The starting design was a nanobody of 113 residues, modelled against a uroporphyrinogen decarboxylase (URO-D) domain-containing protein from Chloroflexota. Every structure and every effect on binding described here was predicted by computation, not measured.

Target sequence: MISPTIFENFVAPYDADLIAAAHEAGQRIVYHTCGGMMPILETIAAMQPDAMETFTPKAMGGDVRLAEAKRRIGDKVCMIGSFDQFHNFMNCSEADTRAAVRRAFADAGEGGGFILSPSDHFFDADPTLIAAFADEARACVYN

Starting nanobody: QVQLQESGGGLVQAGGSLRLSCAASGNISSIYIMGWYRQAPGKEREFVAAINNKDLTFYADSVKGRFTISRDNAKNTVYLQMNSLKPEDTAVYYCASYGRPYWGQGTQVTVSS

The predicted pose of the binder on its target:
């Protein structure tokens, strides 16, 4: 996990300049960070990328509490990711996969600006669980 | 070649107020974000507030509703109005810019109970 001090001194200055340059060129940009996101959420959001990813949950080695992240920056930047595909695309029930989708929607769906996505690459997955993920996501509607 | 100069720190009683200033000088045309970070003894530096070139403002949860960041473009100065100060706000406060990676030298804020 990168410390906030290291991020602020060595990473953020260059990334802010890159985001501004992309916008001056008429491009949209998605900001990806590896390691811990929670201490640096607002620093990233202030750079005004068009979206942030991947909001990796603790079960996959990240630090993200999705509902807290949504509360802190969700009205400022689009959020992409959060889904634990390692534990919910294999070796679990379809009901487990669908519950994980509903939990993500409950945590980050309100107000829009959230794209549910796997948090990392995956090579092994049960196709029926991938289908259940997609089907449940289509059924998640904010009231 | 940007210089950031903080001022306005000091000693204040809990519940009191301070206003920090950060004046930018030099070649500032590529600075997109100005902000405040703080570091208490034995802790990592943490985000406090930022304002970007579109006047969008960002605050850490711990200061929302108590601190206000603002900018005066004619003076190239960013302000942090700190109200309802608490002992846990005690820290060295650093002004920072992004776009060009400059930091001020810091100003001490001490809140006594």
């Amino acid at each position: 996990m990168i410390s906030p001090t290291i991020f602020e001194n060595f990473v953020a200055p260059y990334d802010a300049d890159l985001i501004a340059a992309a916008h001056e060129a008429g491009q949209r940009i998605v900001y990806h960070t590896c390691g811990g996101m929670m201490p640096i959420l607002e620093t990233i959001a202030a750079m005004q990328p068009d979206a942030m990813e991947t909001f990796t949950p603790k079960a996959m080695g990240g630090d993200v509490r999705l509902a807290e992240a949504k509360r802190r920056i969700g009205d400022k930047v689009c959020m992409i990711g959060s889904f634990d595909q390692f534990h919910n695309f294999m070796n679990c029930s379809e009901a487990d996969t669908r519950a994980a989708v509903r939990r993500a929607f409950a945590d980050a769906g309100e107000g829009g600006g959230f794209i549910l996505s796997p948090s990392d690459h995956f090579f092994d997955a049960d196709p029926t669980l991938i289908a259940a993920f997609a089907d449940e996501a289509r059924a998640c509607v904010y009231n | 070649q940007v210089q950031l100069q903080e001022s306005g720190g000091g000693l204040v009683q809990a519940g009191g107020s301070l206003r920090l200033s950060c004046a930018a000088s030099g070649n500032i045309s590529s600075i997109y974000i100005m902000g405040w970070y703080r570091q208490a003894p034995g802790k990592e530096r943490e985000f406090v507030a930022a304002i970007n070139n579109k006047d969008l403002t960002f605050y850490a949860d711990s200061v929302k509703g108590r601190f206000t960041i603002s900018r005066d473009n004619a003076k190239n100065t960013v302000y942090l109005q700190m109200n309802s100060l608490k002992p846990e706000d005690t820290a060295v406060y650093y002004c920072a810019s992004y776009g060009r990676p400059y930091w001020g030298q810091g100003t001490q804020v001490t809140v006594s109970s």

Numbering runs sequentially along each chain, with no antibody scheme applied. The binder lay across a mostly helical surface. In CDR3, Tyr98 rested on the target's Ala12 and Pro13, and Pro101 also met Pro13. In CDR1, Tyr32 touched the target's Ala20, while Ile33 covered Ala46 and Met47. In CDR2, Leu56 met the target's Gln48, the Thr57 backbone hydrogen-bonded to Lys76, and Phe58 lay against Ala45, Ala46, Gln48 and Lys76. The framework added hydrogen bonds from Tyr37 and Trp103 to the target's Thr43 and Asn9, and a salt bridge from Asp61 to Arg71. Each step changed the current lead, initially this design, and was compared with it.

With tyrosine in place of Phe58, predicted binding was worse than the current lead's. The variant could not be placed reliably on the target. The added hydroxyl may have lacked room or a partner beside the target's Ala45 and Ala46.

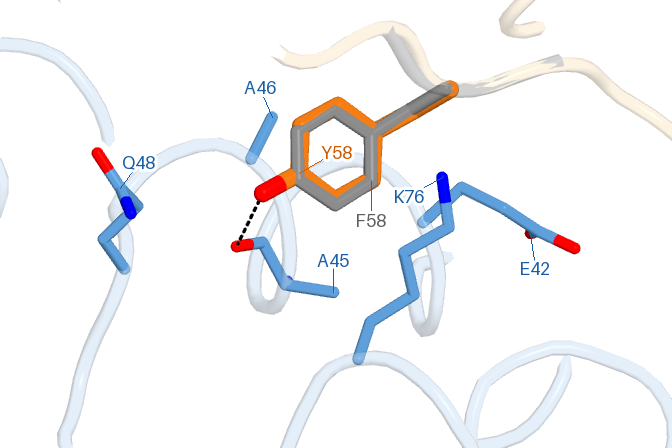
Tyrosine (orange) in place of Phe58 (gray), with the target's Glu42, Ala45, Ala46, Gln48 and Lys76 in blue. Dashes in these pictures mark polar contacts in a single prediction; the description keeps to bonds found in a majority of the models.

Tyrosine in place of Leu56 appeared detrimental to modelled binding. Leucine had rested on the target's loop residue Gln48, whereas this variant had no dependable pose. A broad, rigid ring perhaps fitted poorly there.

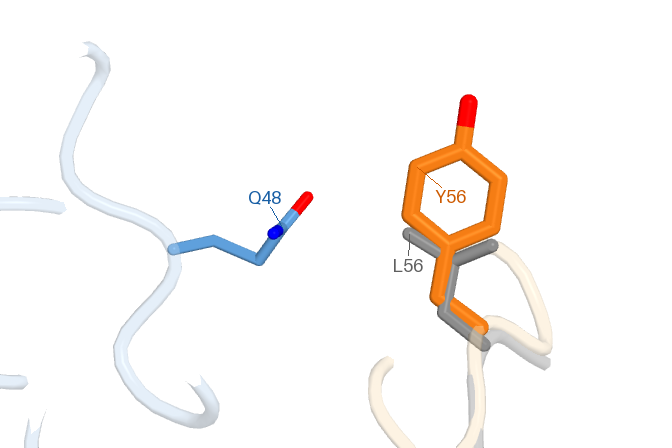
Tyrosine in place of Leu56, with the target's Gln48.

Histidine in place of Leu56 made the binder less sticky toward the target in the model. Again no clear arrangement emerged, suggesting that even a smaller, more polar ring was a poor substitute for an aliphatic chain against Gln48.

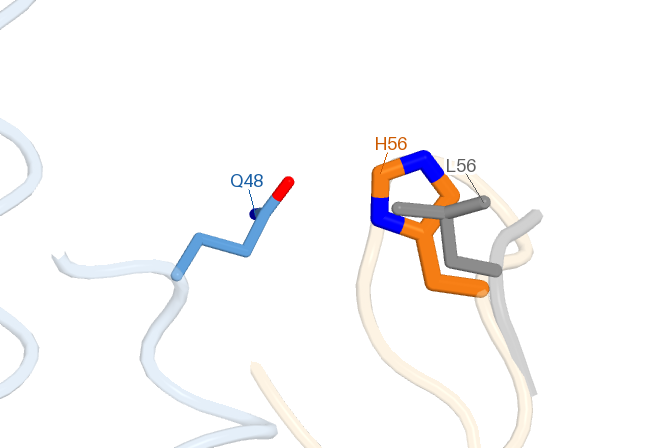
Histidine in place of Leu56, with the target's Gln48.

Given leucine in place of Asn52, the variant was expected to fall short of the current lead in binding. This CDR2 asparagine had only grazed the target's Ala46 and Gln48. Leucine left the pose uncertain, possibly because it cannot make the hydrogen bonds that an amide can.

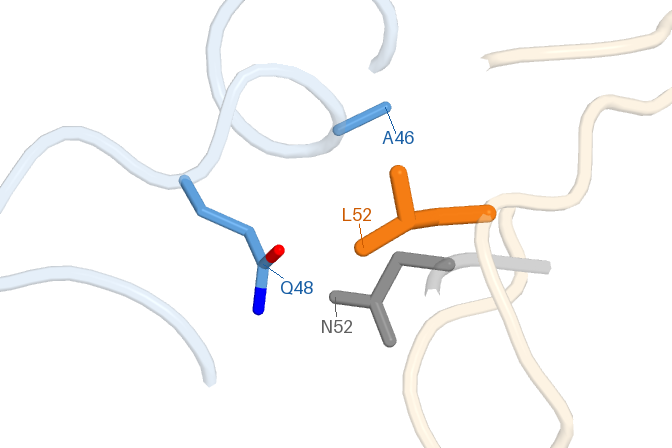
Leucine in place of Asn52, with the target's Ala46 and Gln48.

Computed binding with alanine in place of Tyr98 was weaker than the current lead's. The complex was no longer well defined. A methyl group probably could not cover the target's Ala12 and Pro13 as the ring had.

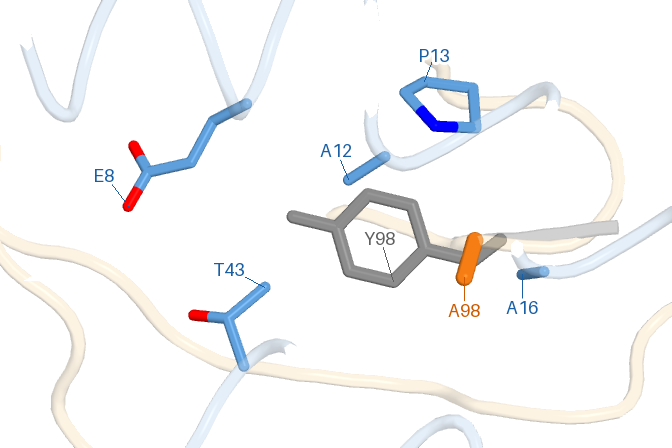
Alanine in place of Tyr98, laid onto the earlier design's pose, with the target's Glu8, Ala12, Pro13, Ala16 and Thr43.

Glycine in place of Tyr59 was predicted to harm binding. The variant found no convincing position, although this CDR2 tyrosine had hardly reached the target's Glu42. So slight a contact does not explain the loss; the ring may instead have supported the binder's own structure.

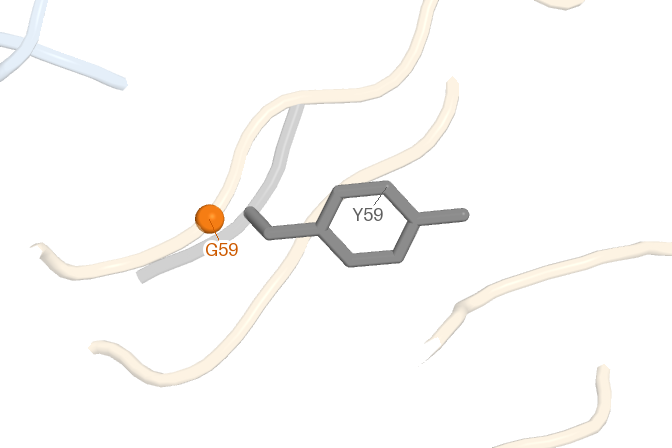
Glycine in place of Tyr59, with no target residue near enough to be drawn.

Arginine in place of Tyr32 left the modelled binder about as sticky as before. It lay on the target's Ala20 as tyrosine had, while the binder's Tyr98 lost contact with Ala12. Despite acidic target residues nearby, no salt bridge formed. The change was not kept.

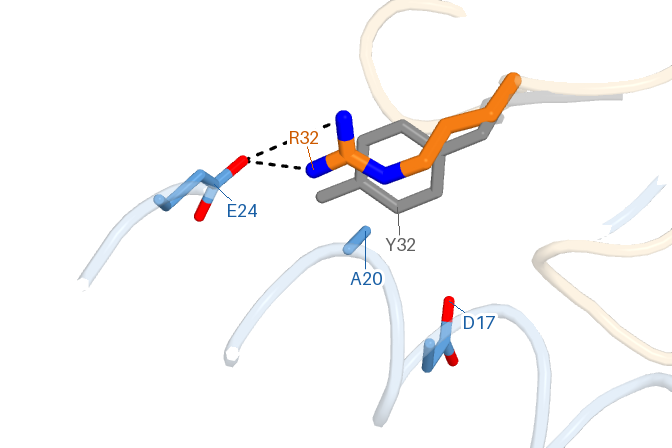
Arginine in place of Tyr32, with the target's Asp17, Ala20 and Glu24.

Given methionine in place of Leu56, the variant was expected to surpass the current lead in binding. Methionine kept the contact with the target's Gln48 and also reached Lys76. Elsewhere, the binder's Arg45 gained a salt bridge to Glu8 and its Asn52 a hydrogen bond to the Ala46 backbone, while Phe58 came off Gln48. A flexible, unbranched chain could plausibly follow these long target side chains better than leucine or either ring. This variant became the current lead.

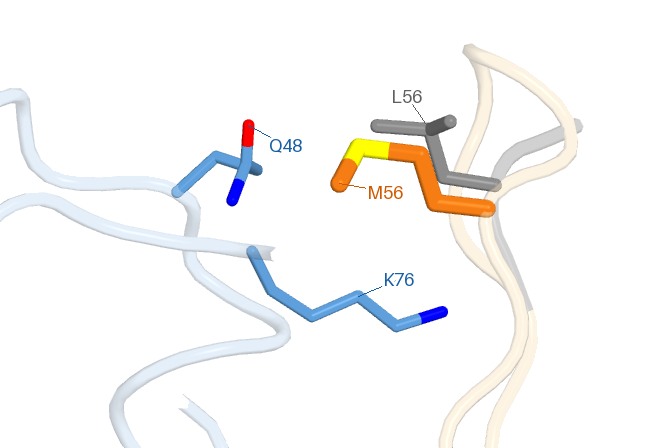
Methionine in place of Leu56, with the target's Gln48 and Lys76.

With tyrosine in place of Phe58, now alongside Met56, predicted binding was poorer than the current lead's. Phenylalanine had lain on the target's Ala45, Ala46 and Lys76, and tyrosine again gave no trustworthy pose. The hydroxyl seemed unwelcome with either neighbor at position 56.

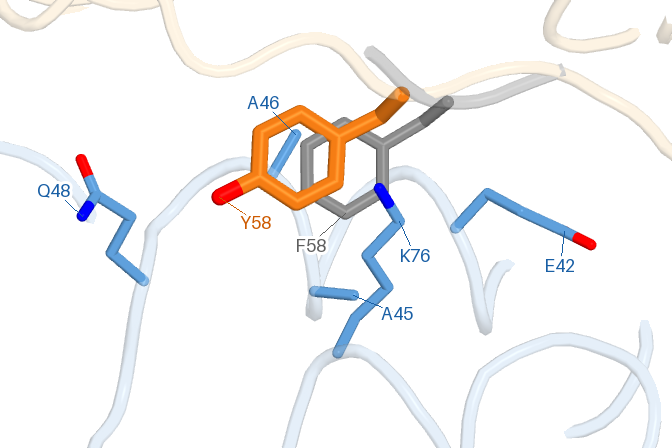
Tyrosine in place of Phe58 in the Met56 design, with the target's Glu42, Ala45, Ala46, Gln48 and Lys76.

Leucine in place of Gly99 appeared to hurt computed binding. This CDR3 glycine had skimmed the target's Pro13, Ala16 and Asp17, and without it the binder's placement became doubtful. Leucine may have crowded the helix or restricted a loop shape that glycine allows.

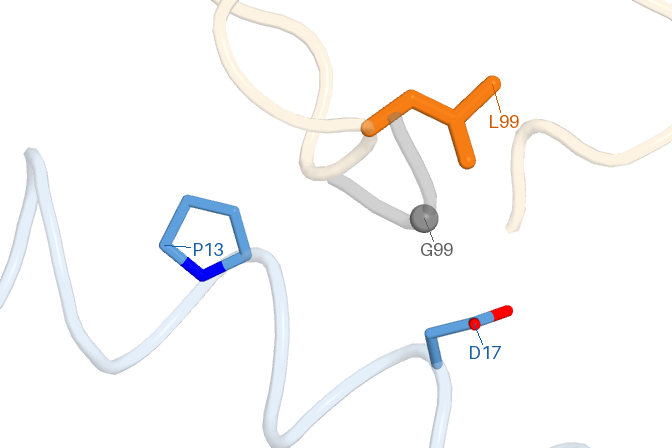
Leucine in place of Gly99, laid onto the earlier design's pose, with the target's Pro13 and Asp17.

Tryptophan in place of Phe58 rendered the binder far less sticky in the prediction. No reliable complex was obtained. The double ring was probably too large for the space that phenylalanine filled by the target's Ala45, Ala46 and Lys76.

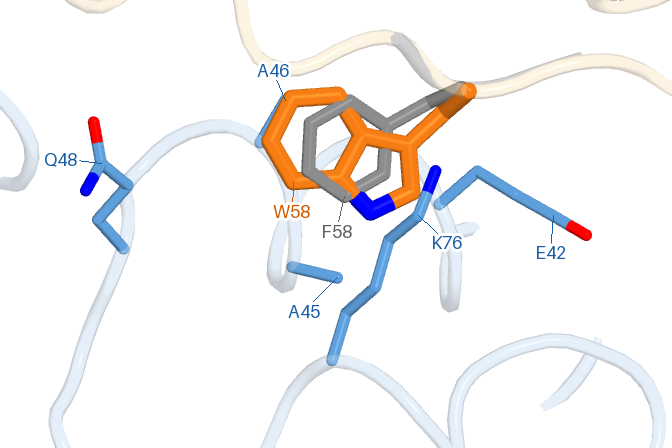
Tryptophan in place of Phe58, with the target's Ala45, Ala46, Gln48, Lys76 and neighboring residues.

Given valine in place of Tyr32, the variant was expected to bind better than the current lead. Tyrosine had pressed on the target's Ala20, while valine only brushed Ala16 and Ala20, so the contacts do not account for the gain. Since long arginine had matched tyrosine, a compact side chain perhaps sat more easily against this helix. Val32 was carried forward with Met56.

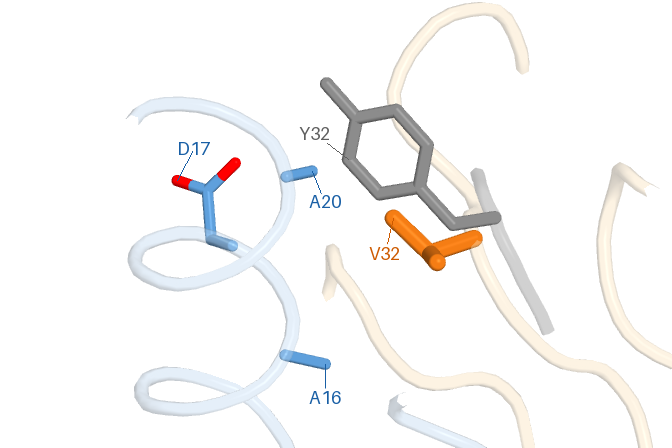
Valine in place of Tyr32, with the target's Ala16, Asp17 and Ala20.

Modelled binding with leucine in place of Ala50 was worse than the current lead's. This CDR2 alanine had scarcely met the target's Ala46. Leucine made contact with Glu42 and Thr43, and the binder's Phe58 also reached Glu42. However, the binder's Trp103 lost its hydrogen bond to Asn9, Asp61 came off Arg72, and Tyr98 lost a contact it had by then made with Thr43. The extra bulk seemed to shift the binder, trading established contacts for new ones.

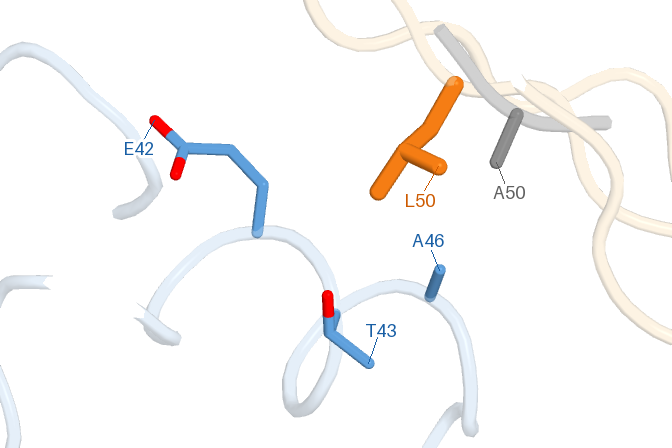
Leucine in place of Ala50, with the target's Glu42, Thr43 and Ala46.

Phenylalanine in place of Tyr98 appeared highly beneficial to predicted binding. The ring stayed on the target's Ala12 and Pro13 but no longer touched Thr43, and the binder's Val32 settled against Ala16. Burying a hydroxyl without a good partner is costly, so removing it may have suited this nonpolar patch while preserving the coverage that alanine lacked. Phe98 joined Val32 and Met56 in the current lead.

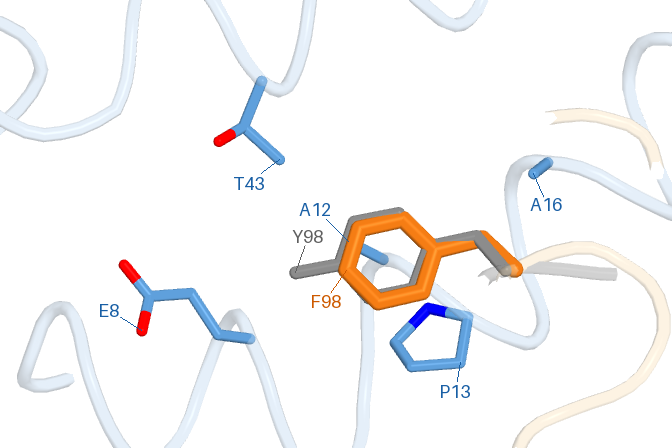
Phenylalanine in place of Tyr98, with the target's Glu8, Ala12, Pro13, Ala16 and Thr43.

Arginine in place of Tyr59 made the computed binder much less sticky. Both residues had only marginal contact with the target's Glu42, leaving the drop unexplained by the interface. As with glycine, losing the ring may have unsettled CDR2.

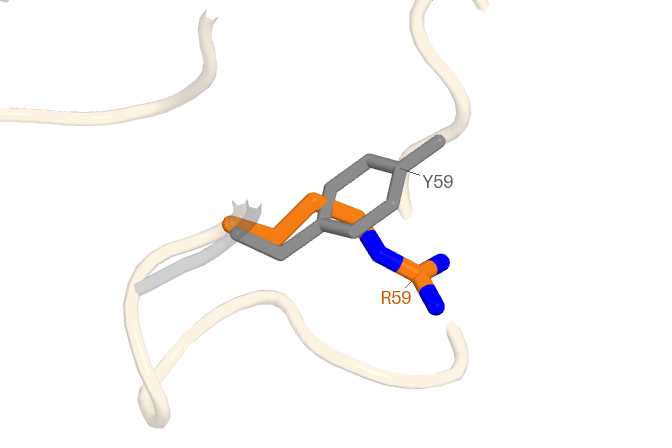
Arginine in place of Tyr59, with no target residue close enough to be shown.

Given isoleucine in place of Phe58, the variant was expected to fall far short of the current lead in binding. Its pose could not be established. With the tyrosine and tryptophan results, this suggested that the target's Ala45, Ala46 and Lys76 suited a flat, nonpolar ring of just phenylalanine's size.

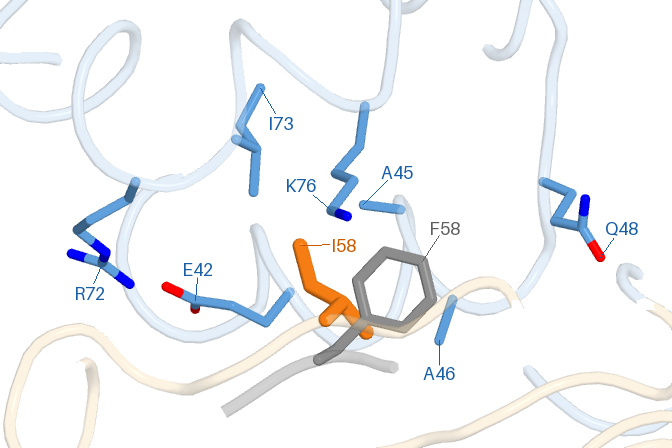
Isoleucine in place of Phe58, with the target's Ala45, Ala46, Gln48, Lys76 and surrounding residues.

With leucine in place of Phe98, predicted binding was far worse than the current lead's. Leucine held the target's Pro13 but lost Ala12. The binder's Val32 also left Ala16 and its Met56 left Lys76, and relief of a like-charge approach between its Lys64 and the target's Arg71 did not compensate. Greasiness alone was apparently insufficient without the ring's breadth.

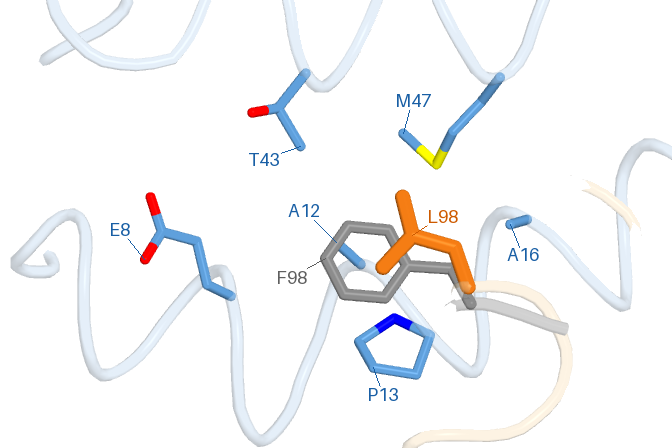
Leucine in place of Phe98, with the target's Ala12, Pro13, Ala16 and nearby residues.

The best design overall carried Val32, Met56 and Phe98. It was predicted to bind far better than the starting design, with moderate confidence in the modelled interface.

Final sequence: QVQLQESGGGLVQAGGSLRLSCAASGNISSIVIMGWYRQAPGKEREFVAAINNKDMTFYADSVKGRFTISRDNAKNTVYLQMNSLKPEDTAVYYCASFGRPYWGQGTQVTVSS

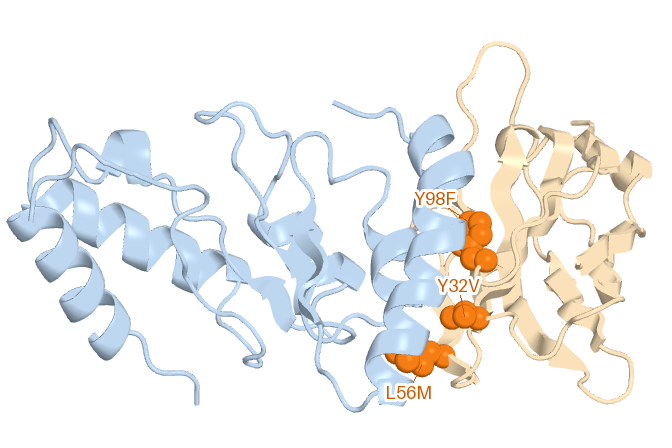
The whole final complex, with the target in pale blue, the binder in pale orange and the side chains that differ from the start as orange spheres.

Against this target, the predictions favored two plain aromatic rings: the binder's Phe98 on the target's Ala12 and Pro13, and its Phe58 on Ala45, Ala46 and Lys76. They also favored flexible methionine at 56, spanning Gln48 and Lys76, and compact valine at 32, beside Ala16. The binder's Asn52 and Gly99 were best left alone, and both hydrogen-bonded to target backbone in the final model. Its framework residues Tyr37, Arg45, Asp61 and Trp103 supplied polar contacts with Thr43, Glu8, Arg71 and Asn9, though no step changed them. The predictions disfavored a hydroxyl or an aliphatic substitute at 58 or 98, a larger ring at 58, rings at 56, leucine at 50, 52 or 99, and replacing Tyr59 with glycine or arginine.